Fitting a minibinder to a DjlA domain

A protein surface that mixes hydrocarbon with charge poses two problems for a binder. Its greasy patches need side chains of the right shape to cover them, while its charged groups and exposed backbone need partners to replace any water they lose. The site here, on the co-chaperone DjlA N-terminal domain-containing protein from Hyphomicrobiales, presented that mixture across several helices and their connecting loops.

The target sequence was: MPSLGAQDALIHLMVAMAAADGGISDTELRGVGALLATAPVFAGFDLQRLPDVADRCREILASEDGLADLIAEIAGSVPVKLHETAYALAVEIAASDTRAGQPELRLLQMLRDDLDLDPLATAAIERSARVRYRKLCPPRTGCRGSISASVPRSAS

The starting design was a 65-residue minibinder with two helices facing the site: RIRAREWVEQNRPIFLENIARIIAHLKRAIEKEEREGGGQESEDFLIFARARLTITEALYASLAQ

Predicted structure:
């Protein structure tokens, strides 16, 4: 099977996370694009390659176990030194929505397993996302101070 | 692999509903941008949104079979 380049694999991961999220706001539609524009791991990526990247993803998804094959190819195509970066990107997509649903939480678990991530690292990444998405609302009844119920703690 | 297959089987109806909503929204957003957009930022959005639509439709087809 053809392997994905590391940048291509990370794009597939972010789109899969967005599809699992179910969010449809304009912010969510533009969130993956914003990461492509700003995250250092995507330095030098040519947006004109996106149609080819999407076609490769379509080919993988056409297989019998399409989503499982896609996640396995992501795990195989992303260098080990970037496995935590991949997880952080996935968490960023999941956290940008008001609440992670069960499909997103399950995808994050599959990533932890397939990328063989250190539970301390995943907990730190998840905590970073929780603190960045806290709201400034008054501390009466509406805000509980964190989104920890929506973003799972590491299973470590 | 086995875990991914089991997850898909257990969550298929909810996942398909979520994906179908995303597909419909992406199509509307692309149509709106084609009508109203312009410039480099609009072209970048369309390239990305079309790629996302392609992948999302492929995911739907994979799960629906």
């Amino acid at each position: 099977m053809p392997s994905l380049g590391a940048q291509d694999a990370l794009i597939h991961l972010m789109v899969a996370m967005a599809a699992a999220d179910g969010g449809i706001s304009d912010t969510e539609l533009r969130g993956v694009g914003a990461l492509l524009a700003t995250a250092p791991v995507f330095a030098g990526f040519d947006l004109q390659r996106l149609p080819d990247v999407a076609d490769r993803c379509r080919e993988i998804l056409a297989s019998e176990d399409g989503l499982a094959d896609l996640i396995a190819e992501i795990a195989g195509s992303v260098p080990v030194k970037l496995h935590e970066t991949a997880y952080a990107l996935a968490v960023e997509i999941a956290a940008s929505d008001t609440r992670a649903g069960q499909p997103e939480l399950r995808l994050l678990q599959m990533l932890r397993d397939d990328l063989d991530l250190d539970p301390l690292a995943t907990a730190a990444i998840e905590r970073s996302a929780r603190v960045r998405y806290r709201k400034l609302c008054p501390p009466r009844t509406g805000c509980r101070g964190s989104i920890s119920a929506s973003v799972p703690r590491s299973a470590s | 692999r086995i875990r991914a297959r089991e997850w898909v089987e257990q969550n298929r109806p909810i996942f398909l509903e979520n994906i179908a909503r995303i597909i419909a929204h992406l199509k509307r957003a692309i149509e709106k941008e084609e009508r109203e957009g312009g410039g480099q930022e609009s072209e970048d959005f369309l390239i990305f949104a079309r790629a996302r639509l392609t992948i999302t439709e492929a995911l739907y087809a994979s799960l629906a079979q």

All structures and binding outcomes here were predicted by computer, and none was measured. Each round made one or two mutations in the current lead, meaning the best design so far, and compared the result with it.

Round one made R3S in the binder's first helix, and predicted affinity was maintained. Arg3 had formed a salt bridge with target Asp113, whereas the short serine found no lasting partner. That ion pair apparently added little, perhaps because water competes well for such charges. The starting design remained the current lead.

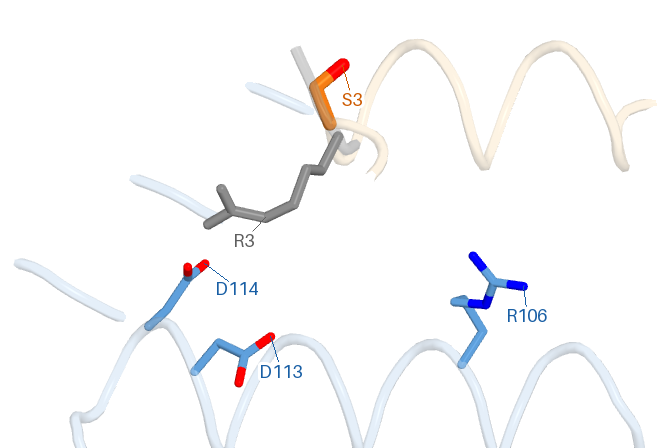
R3S near target Arg106, Asp113 and Asp114, with the old side chain in gray, the new one in orange and target residues in blue. Dashes in these pictures mark polar contacts in a single prediction; the text counts only contacts that most of the models share.

Round two tried I55F in the second helix, and the prediction was far worse than for the current lead. Ile55 had nestled against target Val15, Ala54 and Cys57, three small, largely nonpolar residues. With phenylalanine, the binder could not be placed reliably. A rigid ring may have been too bulky for that spot.

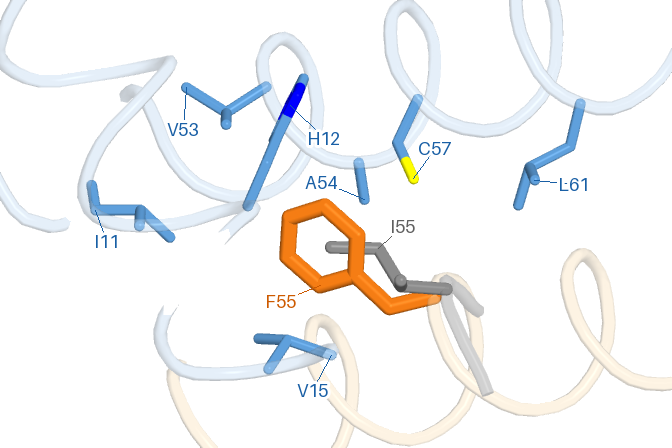
I55F with the surrounding target residues, including Val15, Ala54 and Cys57.

In round three, L26W in the first helix gave a binder predicted to be much looser. Leu26 had rested against target Leu29, a simple pairing of hydrocarbon side chains. The variant had no dependable bound structure, so crowding by the larger indole ring was only a plausible explanation.

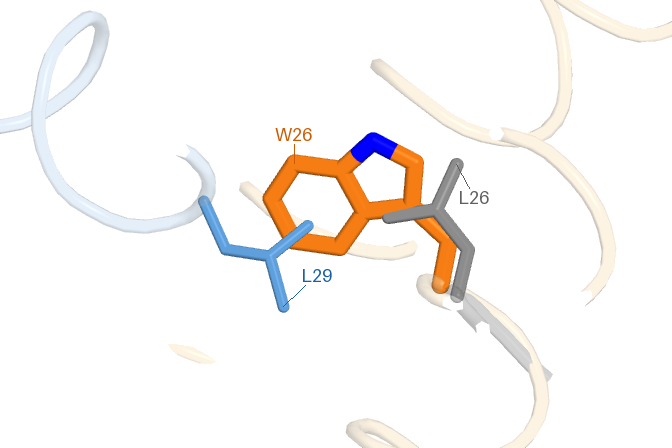
L26W beside target Leu29, with the variant laid onto the earlier design's pose.

Round four made I55V, and computed affinity diminished. Valine keeps isoleucine's branching but has one carbon fewer, so it may have fallen short of target Val15, Ala54 and Cys57, although the modelled complex was too uncertain to show this. Together with the phenylalanine result, this suggested that being hydrophobic was not enough at position 55.

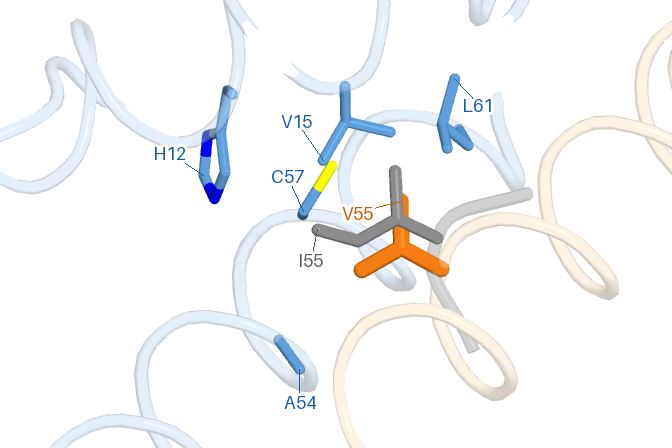
I55V among target His12, Val15, Ala54, Cys57 and Leu61.

Round five's F15L, in the first helix, was predicted to make the binder superior to the current lead. Leucine touched target Ala20 and Pro103, just as phenylalanine had, and the gains appeared elsewhere. Binder Trp7 formed a hydrogen bond to the backbone of target Pro103, binder Asn11 settled against the same proline, and binder Arg1 paired with target Asp69. The smaller side chain may have let the helix seat more snugly. F15L was carried forward.

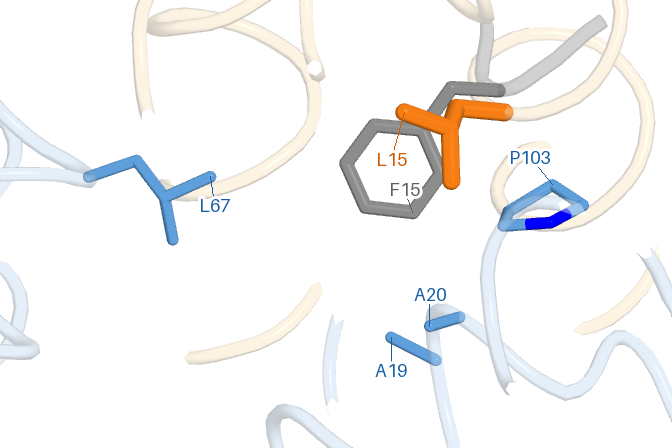
F15L near target Ala19, Ala20, Leu67 and Pro103.

With R1S and I19V together in round six, binding was expected to increase. At the binder's N-terminal tip, serine gave up the salt bridge to target Asp69 and only grazed Ala68. In the first helix, Val19 met target Ala19 more lightly than isoleucine had. Elsewhere, binder Trp7 gained contact with target Ile71, and binder Val8 and Leu59 both reached target Leu67. Binder Ile22 lost touch with target Gly22, and binder Arg52 lost a hydrogen bond to the backbone of target Glu28. The added nonpolar packing may have outweighed the losses, but neither mutation could be credited alone. The double mutant became the current lead.

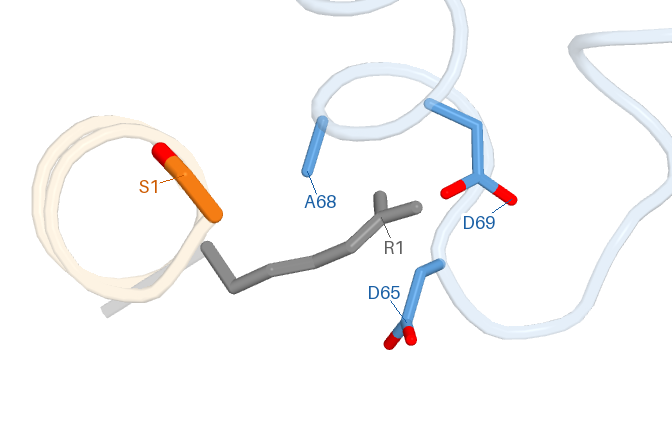
R1S near target Asp65, Ala68 and Asp69.

Round seven combined I47M and I55Y in the second helix, and predicted affinity worsened sharply. Met47 kept isoleucine's contacts with target Leu47 and Leu50. Tyr55 retained target Val15, Ala54 and Cys57 and added Ile11, His12 and Val53, while binder Ala58 parted from target Leu61. Touching more residues evidently did not mean fitting better. The ring was the likelier culprit, given the earlier phenylalanine, though the two mutations were not separated.

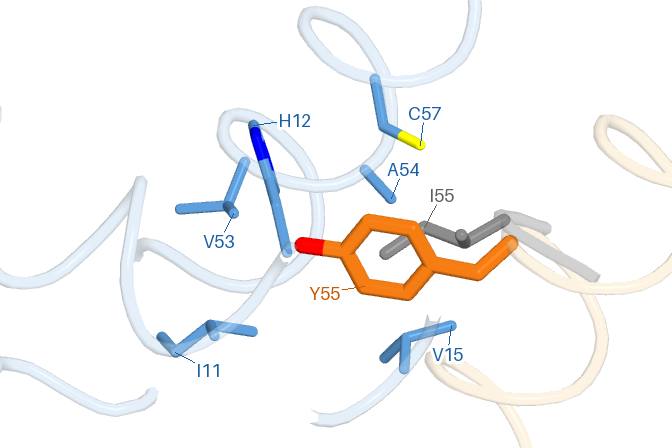
I55Y among target Ile11, His12, Val15, Val53, Ala54 and Cys57.

Round eight tried I47V, which was computed to be about equivalent to the current lead. Valine still lay against target Leu50 but no longer reached target Leu47. Meanwhile, binder His25 gained a hydrogen bond to target Asp26, and binder Arg52 met target Leu29. The position seemed to tolerate trimming, but with no clear benefit, Ile47 stayed.

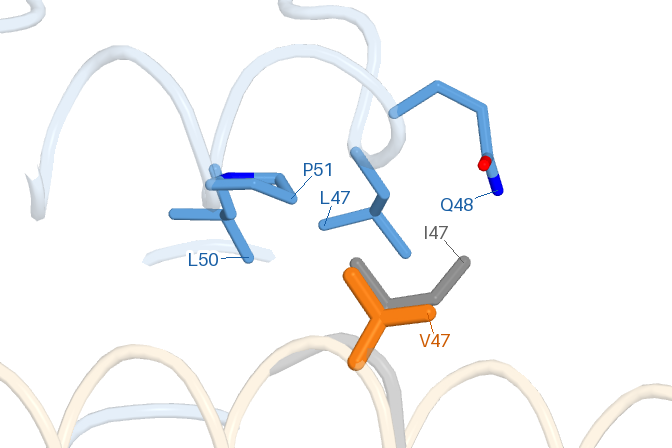
I47V beside target Leu47, Gln48, Leu50 and Pro51.

Round nine paired L15R with L59Y, one in each helix, and the modelled binder was likely far looser. Leu15 had contacted target Ala20, and Leu59 had covered target Leu61 and Leu67. No trustworthy bound arrangement emerged for the variant. Burying a charge at the first spot or forcing a ring into the second could each have been costly.

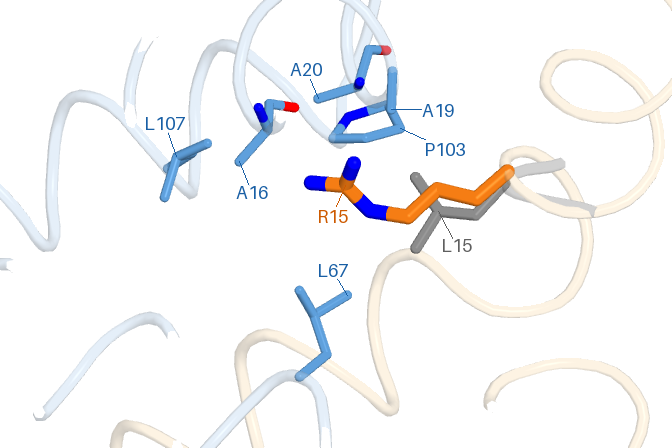
L15R laid onto the earlier design's pose, near target residues including Ala20, Leu67 and Pro103.

In round ten, S1W left predicted affinity greatly diminished. Serine at the binder's tip had only brushed target Ala68, while tryptophan lay against target Ala72. An added nonpolar contact would ordinarily look helpful, so the contacts did not explain this result. Ser1 was retained.

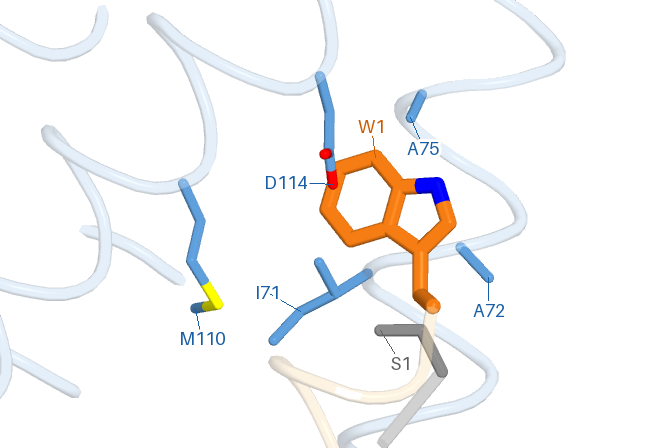
S1W near target Ile71, Ala72, Ala75, Met110 and Asp114.

Round eleven's I55M was predicted to make the binder far superior to the current lead. Methionine met the same target residues as isoleucine: Val15, Ala54 and Cys57. Its longer, unbranched side chain can bend, and it probably followed this surface better than a branched chain or a flat ring could. Elsewhere, binder Val8, Val19 and His25 gained packing with target Ala68, Ala19 and Ser25, respectively, while binder Leu15 left target Ala20 and binder Ala58 left target Leu61. This variant became the current lead.

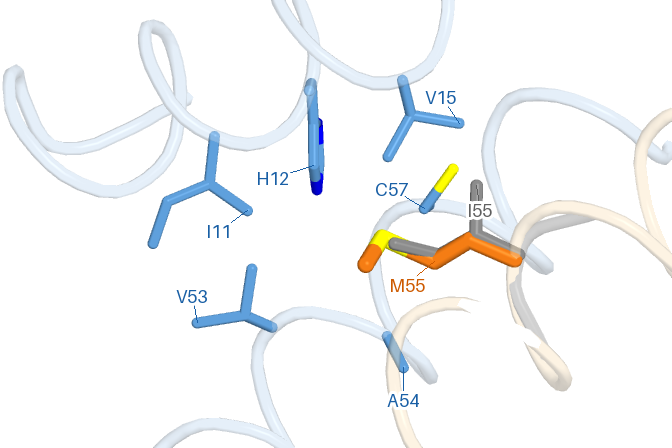
I55M among target Ile11, His12, Val15, Val53, Ala54 and Cys57.

With E33D in round twelve, binding was expected to stay level. Glu33, late in the binder's first helix, had formed a salt bridge with target Arg30. Aspartate carries the same charge on a shorter arm and made no persistent contact. As in round one, an ion pair appeared dispensable, and the current lead was unchanged.

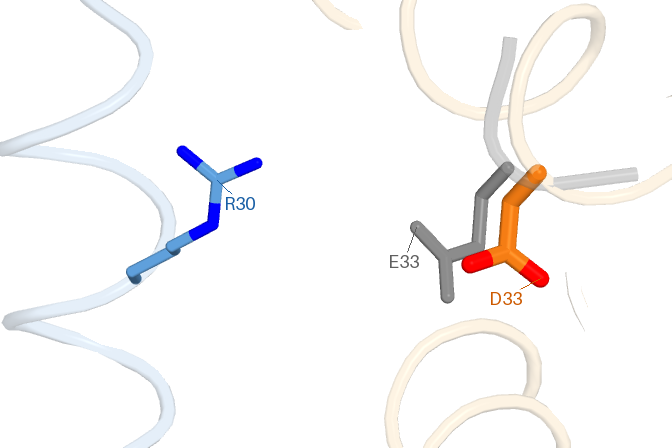
E33D beside target Arg30.

Round thirteen made V8L and N18I in the first helix, and computed affinity worsened greatly. Val8 had fitted against target Leu67 and Ala68. Asn18 had hydrogen-bonded to the backbone of target Ala19 and Ala20 while resting on Gly22. The variant's position on the target was uncertain. Isoleucine's side chain cannot form hydrogen bonds, and leucine may have crowded its neighbors, so either mutation could have been responsible.

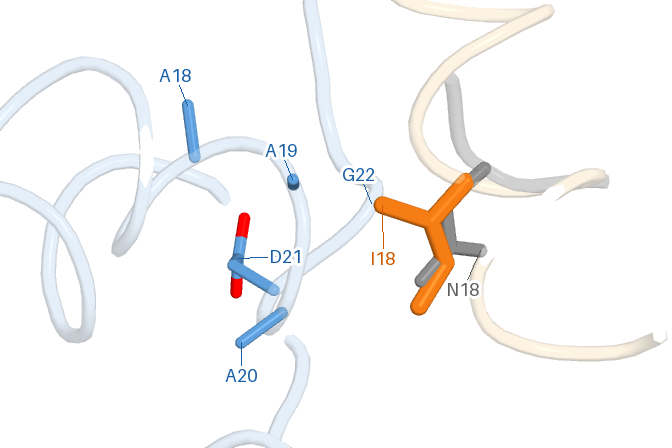
N18I laid onto the earlier design's pose, alongside target Ala18 through Gly22.

Round fourteen tried V19N, and the prediction was worse than for the current lead. Valine had sat against target Ala19, which asparagine scarcely reached. Binder Val8 also lost target Ala68, and the salt bridge from binder Arg52 to target Glu28 disappeared. A polar amide was presumably a poor match for alanine's methyl group, and Val19 stayed.

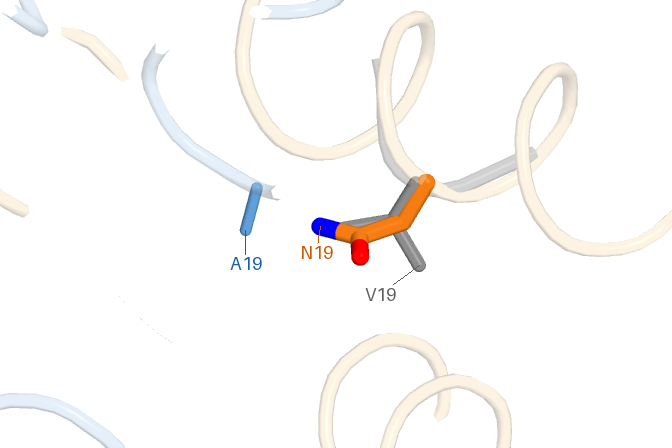
V19N beside target Ala19.

In round fifteen, N18M gave a binder predicted to be much looser. No reliable complex was obtained, but methionine lacks the amide with which Asn18 could bond to the backbone of target Ala19 and Ala20. This single mutation strengthened the inference that position 18 needed a compact polar side chain, which would also fit the isoleucine variant. Asn18 was kept.

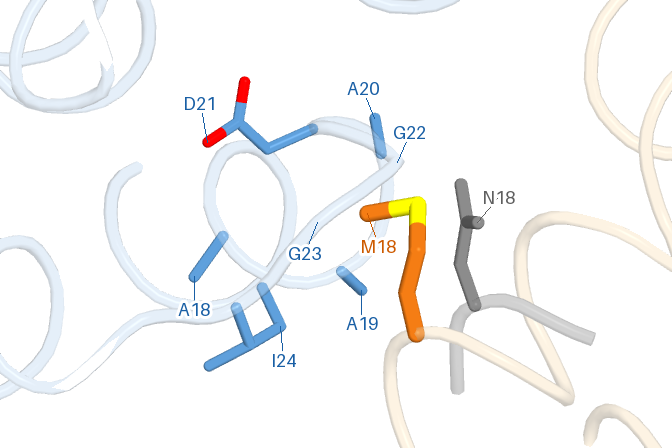
N18M alongside target Ala18 through Ile24.

Round sixteen made A4M near the start of the first helix, and predicted affinity was retained. Alanine had touched only target Ala68, whereas methionine also reached Ile71, Leu107 and Met110. The contacts did not explain why this wider coverage brought no gain, although holding a flexible side chain still has a cost. The mutation was not carried forward.

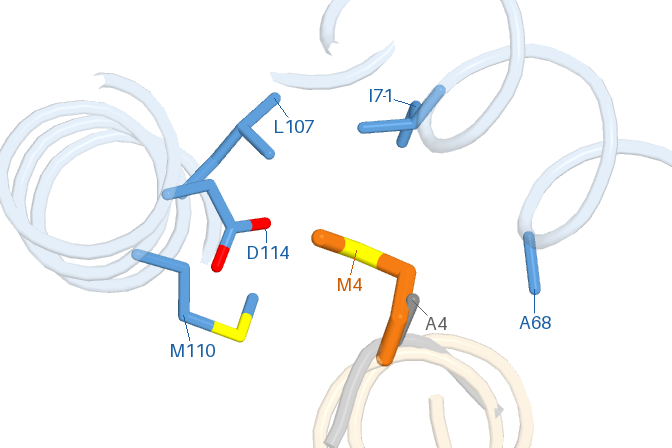
A4M near target Ala68, Ile71, Leu107, Met110 and Asp114.

The best design overall was the one from round eleven, which carried R1S, F15L, I19V and I55M. It was predicted to bind far better than the start, with a confidently modelled interface.

Its sequence was: SIRAREWVEQNRPILLENVARIIAHLKRAIEKEEREGGGQESEDFLIFARARLTMTEALYASLAQ

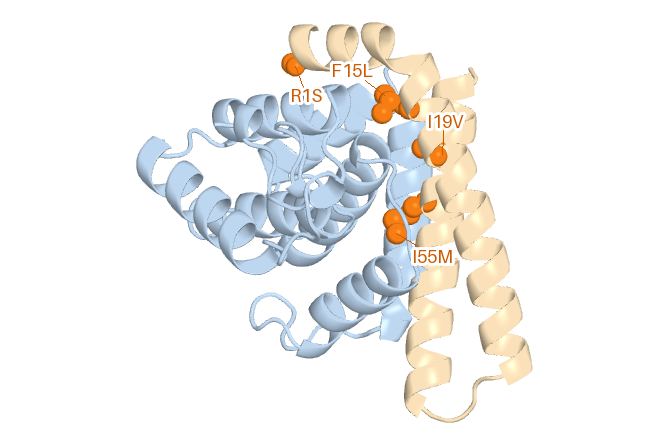
The whole final complex, with the target in pale blue, the binder in pale orange and the side chains that differ from the start as orange spheres.

For this target, the predictions favored aliphatic side chains of carefully matched shape. The clearest preference was for methionine at binder position 55, against target Val15, Ala54 and Cys57. Leucine did better than the aromatics tried at binder positions 15 and 26, and valine did better than asparagine at 19. Position 18 favored asparagine, probably to satisfy the backbone of target Ala19 and Ala20.

In the final model, binder Trp7 also covered the target patch around Leu67, Pro103 and Met110, binder Phe48 covered the one around Val32, Leu36 and Leu50, and binder Leu59 lay against target Leu61 and Leu67. These looked like important nonpolar contacts, though no round isolated their contributions. The salt bridges from binder positions 3 and 33 could each be lost with little predicted effect, and positions 4 and 47 tolerated the single nonpolar swaps tried.

The predictions argued against rings or a shortened side chain at binder position 55, tryptophan at 1 or 26, and greasy replacements at 18. Arginine at 15 combined with tyrosine at 59 also fared poorly. They favored a close fit with the backbone hydrogen bonds preserved, and simply reaching more of the target was no assurance of a gain.